# Minibinder variants against a Nitrobacteraceae head-tail adaptor protein

The binder covers a patch of strands and loops on the head-tail adaptor protein from Nitrobacteraceae, a surface that mixes charged side chains, nonpolar groups and exposed backbone. It is a 72-residue minibinder that meets this patch with two helices. All structures and binding outcomes here come from computation, and none from experiment.

Target sequence: MIDPGRLNTRLTLETPVESGDGQGGVVRSFAPQNVVWAQLAPRAAREGVTADADGAVLRITITLRGGVALTRAHRLVDGARIYRIIAWRERDHGALIEIDAELHQSPSS

Starting binder: SNEKYYIRIIIKELKKILKQIEIIEEILEEKIQKAKKEGNYKEQKKLEEKRHKFNDLYIDIYRTIGILKALL

This is the structural model for those sequences.
């Protein structure tokens, strides 16, 4: 039997960065912080997602091992797949982090 | 208290072990990529299973650290 708790999916944890726009404002973007290994488990589609969103939005449970400091401003990325972090909780005495995330497809070019 | 001093020592040593496991995982990942490039499917799967076992050990040790911290 395959162990469903295996953390075998490679994701990039990205942190927000702000830079000036040359006009006194800021531009928010993301920079890679580090690679994390994850288990991804799909959840039922949530009806609160608007129909006019670019691409399908899917709810995903993402499990990481402990030692990763998260904020709601962080995101997880795998190529064009962007996982927006909704909430998380520690499990198993801090050994696991269980994340409630939304999958968004990044537009190409 | 005196027992907390020794608990902190144990935690420190376990964290060193976690760092060594991270190094082992990096080495295994390099070998996995080599096996993928060579088309050596059996070696790739063997190495991936080994990496998963070290990941499980990492989680177990991290849990042990968490339990020990609760005793401080």
């Amino acid at each position: 039997m395959i162990d469903p708790g295996r953390l075998n999916t490679r994701l990039t944890l990205e942190t927000p960065v702000e830079s000036g726009d040359g006009q006194g404002g800021v531009v928010r973007s993301f920079a890679p912080q580090n690679v994390v290994w994850a288990q991804l488990a799909p959840r039922a589609a949530r009806e609160g997602v608007t129909a006019d969103a670019d691409g399908a939005v899917l709810r995903i449970t993402i499990t990481l091992r402990g030692g990763v400091a998260l904020t709601r401003a962080h995101r997880l990325v795998d190529g064009a797949r962007i996982y927006r972090i909704i909430a998380w909780r520690e499990r198993d005495h801090g050994a696991l982090i269980e994340i409630d995330a939304e999958l968004h497809q990044s537009p190409s070019s | 208290s005196n027992e907390k001093y020794y608990i902190r020592i144990i935690i420190k040593e376990l964290k060193k072990i976690l760092k060594q496991i991270e190094i082992i995982e990096e080495i295994l990942e390099e070998k996995i990529q080599k096996a993928k490039k060579e088309g050596n499917y059996k070696e790739q799967k063997k190495l991936e299973e080994k990496r998963h076992k070290f990941n499980d050990l990492y989680i177990d040790i991290y849990r042990t650290i968490g339990i020990l911290k609760a005793l401080l």

Each variant is compared with the parent sequence, meaning the best design up to that point. Target residues are labelled as such, and all others belong to the binder.

## The central patch and its flanks

The first variant has methionine in place of Asn55 and phenylalanine in place of Ile59, and the predicted consequence for complex formation is a large loss. In the parent sequence, both sit on helix 2, where Asn55 hydrogen-bonds to target Arg65 and Ile59 rests against target Leu7, Arg65 and Leu96. The variant cannot be placed reliably on the target. Crowding by larger side chains is a possible cause, but neither substitution can be blamed alone.

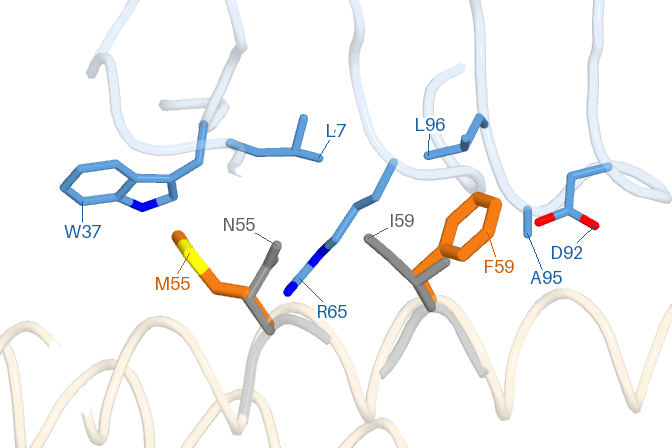
Methionine in place of Asn55 and phenylalanine in place of Ile59, overlaid on the parent pose near target Leu7, Arg65 and Leu96, with old side chains gray, new ones orange and target residues blue. Dashes in these pictures mark polar contacts in a single prediction; the text follows the consensus of the predictions, so the two can differ.

For aspartate in place of Glu49 and tyrosine in place of Arg63, the model expects binding to fall. Glu49 only grazes target Arg6, whereas Arg63 lies against target Asp92 and His93 and forms a salt bridge with the aspartate. Tyrosine cannot supply that charge pair, which may explain the result, though the substitutions come together and yield no dependable structure of the complex.

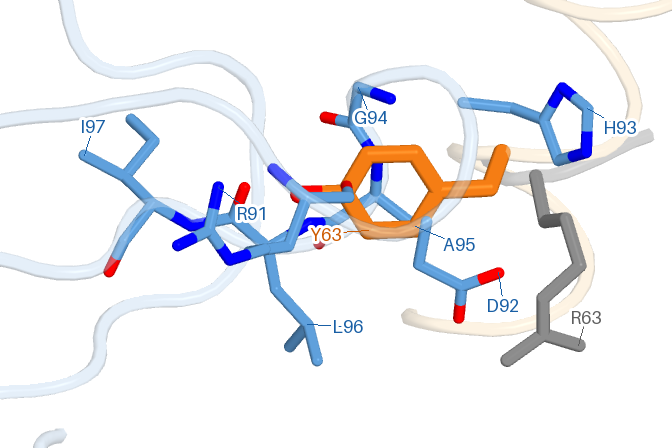
Tyrosine in place of Arg63, overlaid on the parent pose near target Asp92 and His93.

With arginine in place of Glu29 and aspartate in place of His52, the modelled interface is plausibly far less stable. Glu29, on helix 1, touches target Trp37, while His52, on helix 2, lies against target Arg6 and Asn8. The variant's position on the target is uncertain, so its contacts cannot show what goes wrong.

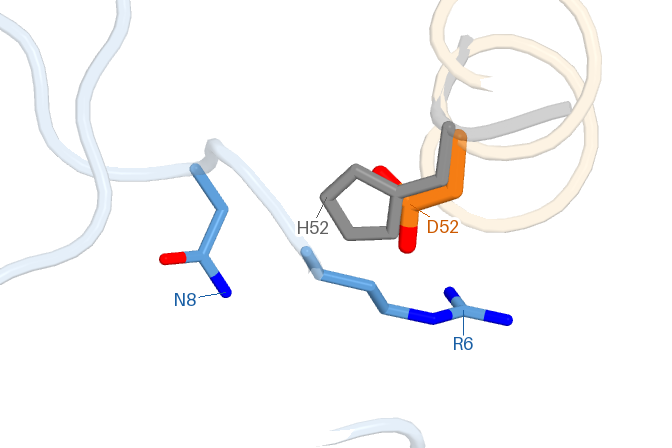
Aspartate in place of His52, overlaid on the parent pose near target Arg6 and Asn8.

Predicted binding with proline in place of Asn2 and glutamine in place of His52 is about the same. Position 2 makes no lasting target contact with either side chain. Gln52 trades the histidine's packing for glancing contacts with target Pro4, Gly5, Leu7 and Asn8, suggesting that the ring is not essential here. The starting design remains the parent sequence.

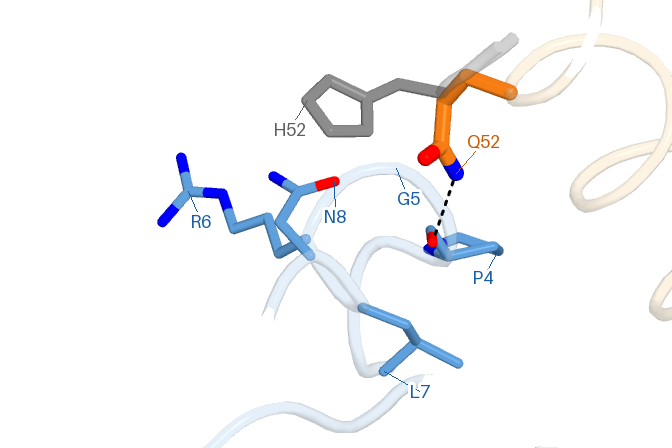
Glutamine in place of His52, beside the target stretch from Pro4 to Asn8.

## The target loop at Asp92 and His93

With glutamate in place of Arg63, the computed affinity moves downward. The salt-bridge partner of target Asp92 becomes a like charge, and the model no longer settles on a bound arrangement. Together with the tyrosine variant, this suggests that position 63 needs its positive charge.

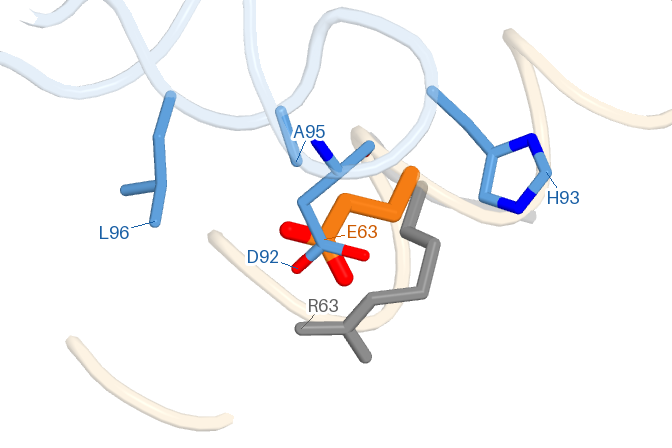
Glutamate in place of Arg63, overlaid on the parent pose near target Asp92 and His93.

Glutamate in place of Ala70 is a probable improvement in predicted binding. The alanine, near the end of helix 2, has no consistent contact with the target, but glutamate hydrogen-bonds to target His93. A longer polar side chain appears to extend the interface to a partner that a methyl group cannot reach. Glu70 enters the parent sequence.

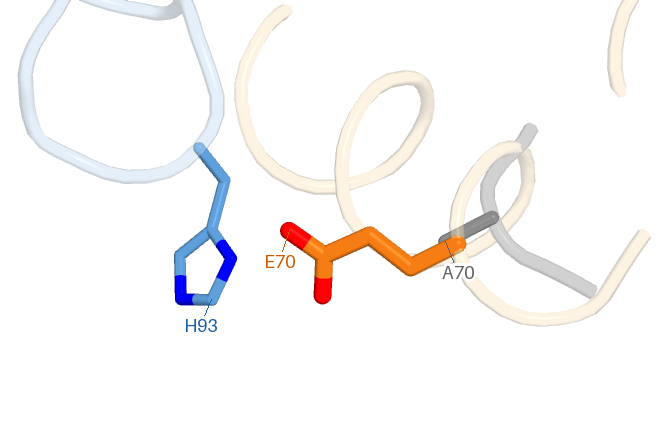
Glutamate in place of Ala70, beside target His93.

## Around target Arg65 and the N-terminal loop

Glutamine in place of Glu25 makes little predicted difference to complex formation. The salt bridge from this helix 1 position to target Arg65 becomes a hydrogen bond, so a neutral polar partner seems sufficient. The parent sequence keeps Glu25.

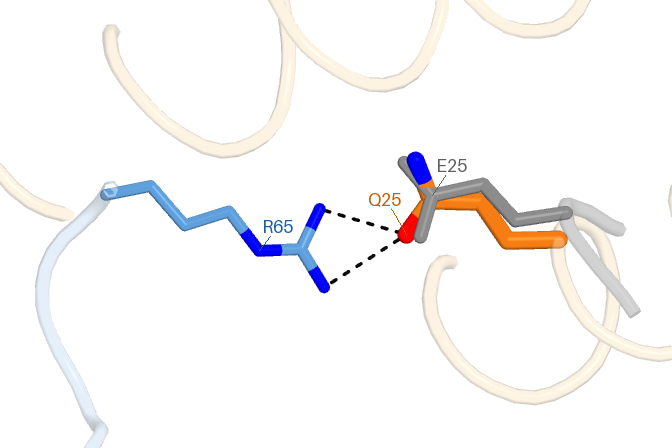
Glutamine in place of Glu25, beside target Arg65.

For glutamate in place of Asn55, the model expects binding to hold. The hydrogen bond to target Arg65 gives way to packing and a salt bridge with the same residue. That arginine already pairs with Glu25, and another charge may barely repay the cost of shedding its water. Asn55 stays.

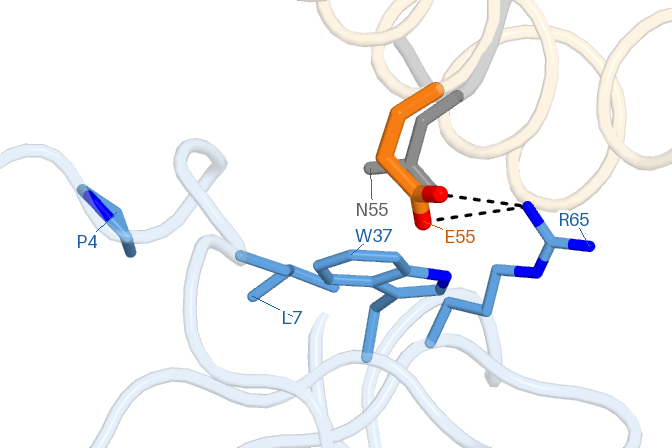
Glutamate in place of Asn55, among target Pro4, Leu7, Trp37 and Arg65.

With histidine in place of Asp56, the modelled interface is plausibly as stable as before. Both residues hydrogen-bond to the backbone of target Gly5, and histidine also leans on target Pro4 and Gly5. The added contact brings no evident benefit, and the substitution is not carried forward.

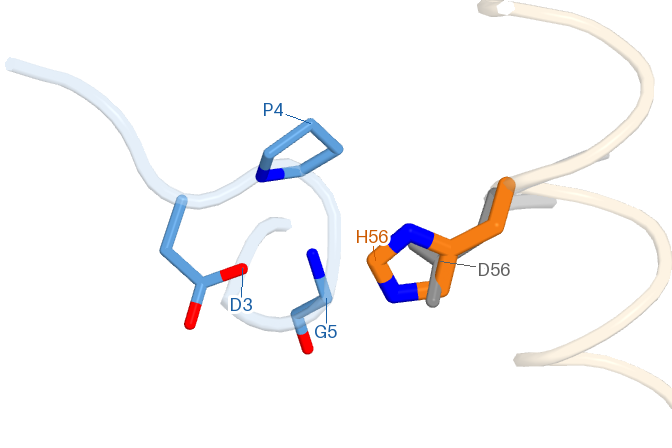
Histidine in place of Asp56, beside target Asp3, Pro4 and Gly5.

Computed binding with valine in place of Ile59 is essentially unchanged. In the current parent sequence the isoleucine contacts target Arg65, while the valine contacts target Leu96. Both are branched and nonpolar, so one packing contact may compensate for the other. Ile59 is retained.

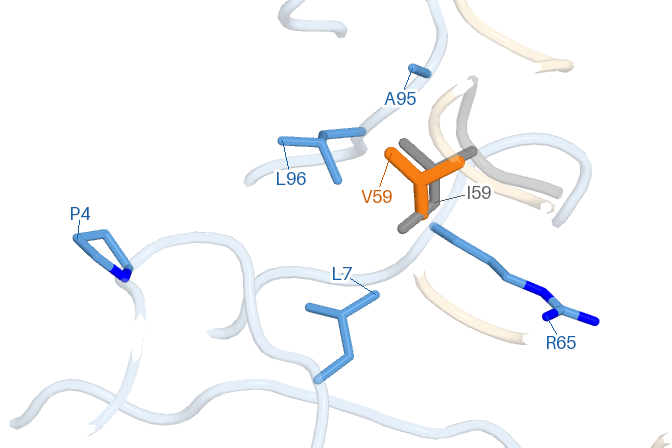
Valine in place of Ile59, near target Arg65 and Leu96.

## The target loops at Gly66 and Ala95

With asparagine in place of Tyr62 and arginine in place of Glu70, the predicted affinity moves upward. Tyr62 lies across target Gly66, Gly67, Gly94 and Ala95 and hydrogen-bonds to the backbone of target Gly67. Asn62 instead bonds to the backbones of target Gly66 and Ala95 while still touching the alanine, so its compact amide may suit the space between these loops. Arg70 only brushes target His93, to which the glutamate was bonded.

Contacts also appear elsewhere: Glu26 forms a salt bridge with target Arg10, Glu29 touches the same arginine, and Arg51 hydrogen-bonds to the backbone of target Leu7. The binder may be seated a little differently, though this variant alone cannot assign the credit. Both substitutions join the parent sequence.

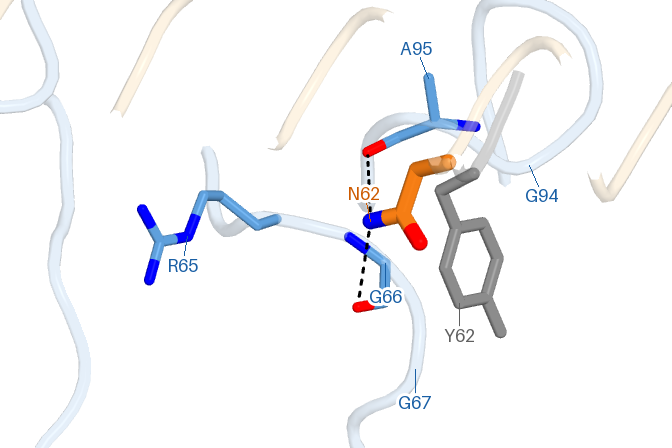
Asparagine in place of Tyr62, among target Gly66, Gly67, Gly94 and Ala95.

## The target strands at Arg10 and Trp37

Tryptophan in place of Glu29 is a probable improvement in modelled binding. Old and new side chains both contact target Arg10 and Trp37. With the partners unchanged, the gain may come from the broad indole ring, which suits packing against an aromatic neighbour and the flat, charged end of an arginine. Trp29 is carried forward.

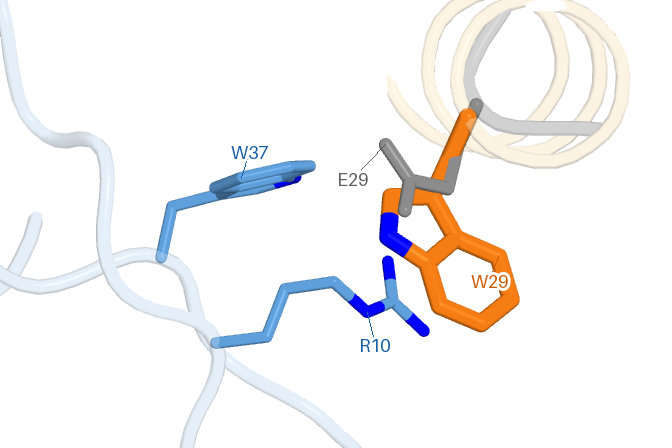
Tryptophan in place of Glu29, beside target Arg10 and Trp37.

Tyrosine in place of Glu26, together with alanine in place of Trp29, brings a predicted loss in complex formation. Tyr26 makes only slight contact with target Arg10, where glutamate formed a salt bridge. Ala29 still touches target Arg10 and Trp37 but offers much less surface. Either change could be responsible, and neither is kept.

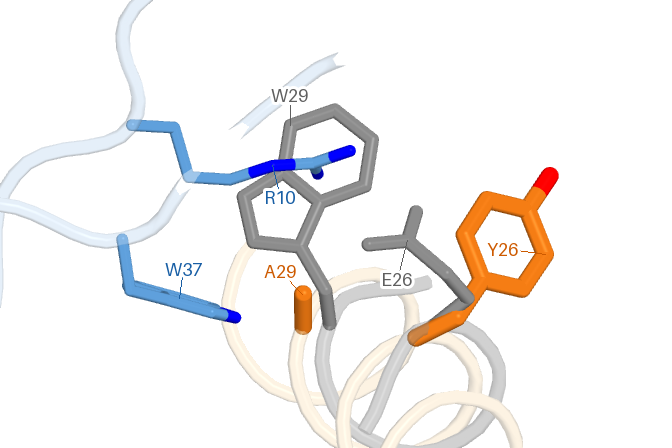
Tyrosine in place of Glu26 and alanine in place of Trp29, beside target Arg10 and Trp37.

## Polar contacts from target His93 to Arg6

For glutamate in place of Arg70, the model expects binding to stay level. In this parent sequence, Arg70 both lies against target His93 and hydrogen-bonds to it, and glutamate also makes a hydrogen bond there. The sign of the charge seems unimportant, which points to Asn62 as the likelier source of the earlier paired gain. Arg70 remains.

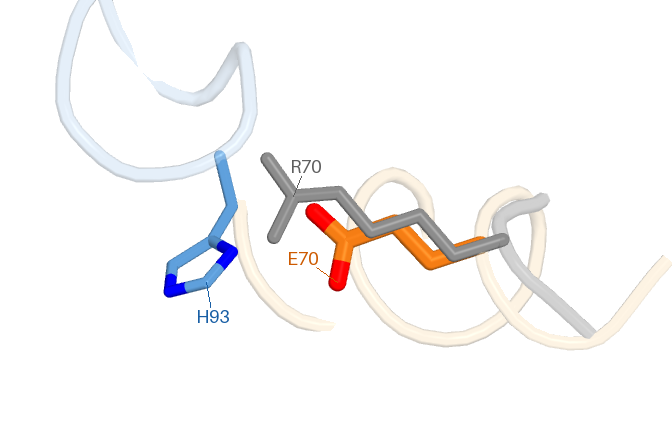
Glutamate in place of Arg70, beside target His93.

With glutamine in place of Glu26 and threonine in place of Tyr58, the computed interface is plausibly less stable. The salt bridge to target Arg10 becomes a hydrogen bond. Thr58 contacts target Arg65, as tyrosine does, and adds a hydrogen bond to it. That bond apparently fails to make up for the lost charge, the lost ring or both, and the parent sequence stands.

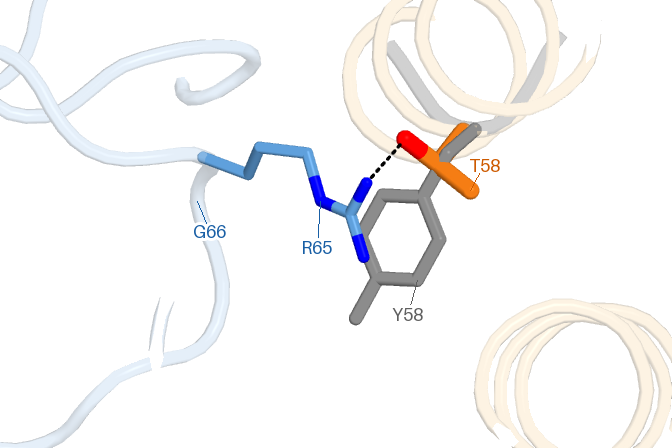
Threonine in place of Tyr58, beside target Arg65 and Gly66.

Predicted binding with tyrosine in place of Arg51 and aspartate in place of His52 is weaker. Tyr51 preserves the hydrogen bond to the backbone of target Leu7 and the contact with target Trp37, while removing a positive charge near target Arg65. Asp52 gains a salt bridge to target Arg6, but loses the histidine's hydrogen bonds to target Arg6 and Asn8 and its packing against the latter. Those losses may outweigh the more favorable charges, although the substitutions are not tested separately. Neither is adopted.

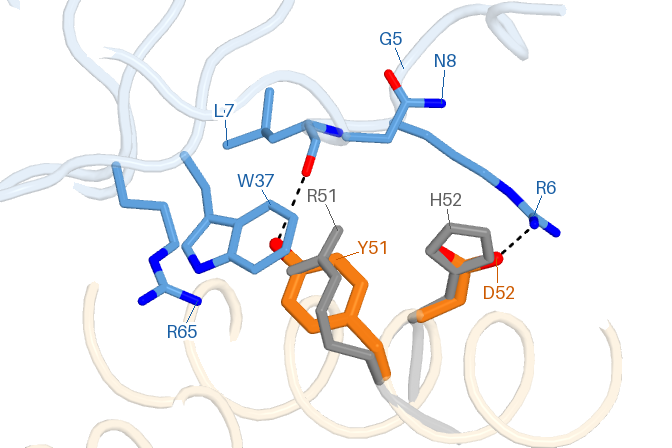
Tyrosine in place of Arg51 and aspartate in place of His52, near target Arg6, Leu7, Asn8, Trp37 and Arg65.

## The whole interface

The best design has tryptophan in place of Glu29, asparagine in place of Tyr62 and arginine in place of Ala70. Its predicted binding is far better than that of the starting binder, and its interface is modelled with confidence.

Final binder: SNEKYYIRIIIKELKKILKQIEIIEEILWEKIQKAKKEGNYKEQKKLEEKRHKFNDLYIDINRTIGILKRLL

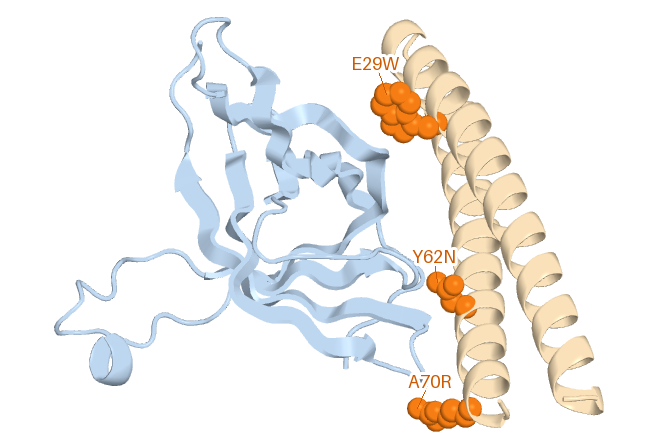
The final complex, with the target pale blue, the binder pale orange and the side chains that differ from the start as orange spheres.

On helix 1, the predictions favor a large aromatic at position 29 against target Arg10 and Trp37, with glutamate at 26 pairing with that arginine. Around target Arg65, they accept an acid or an amide at 25 and 55, alongside tyrosine at 58 and isoleucine or valine at 59. Arg51 and His52 hold the target's N-terminal stretch. Farther along helix 2, they favor a small amide at 62 to bond with loop backbone, a positive charge at 63 for target Asp92, and a long polar side chain of either charge at 70 for target His93, which Ile67 also touches.

The clearest thing to avoid is an acid at 63. On the less certain evidence of paired substitutions, the predictions also disfavor bulkier nonpolar residues at 55 and 59 together, aspartate at 52, and removing the charge at 26 along with the ring at 29 or 58.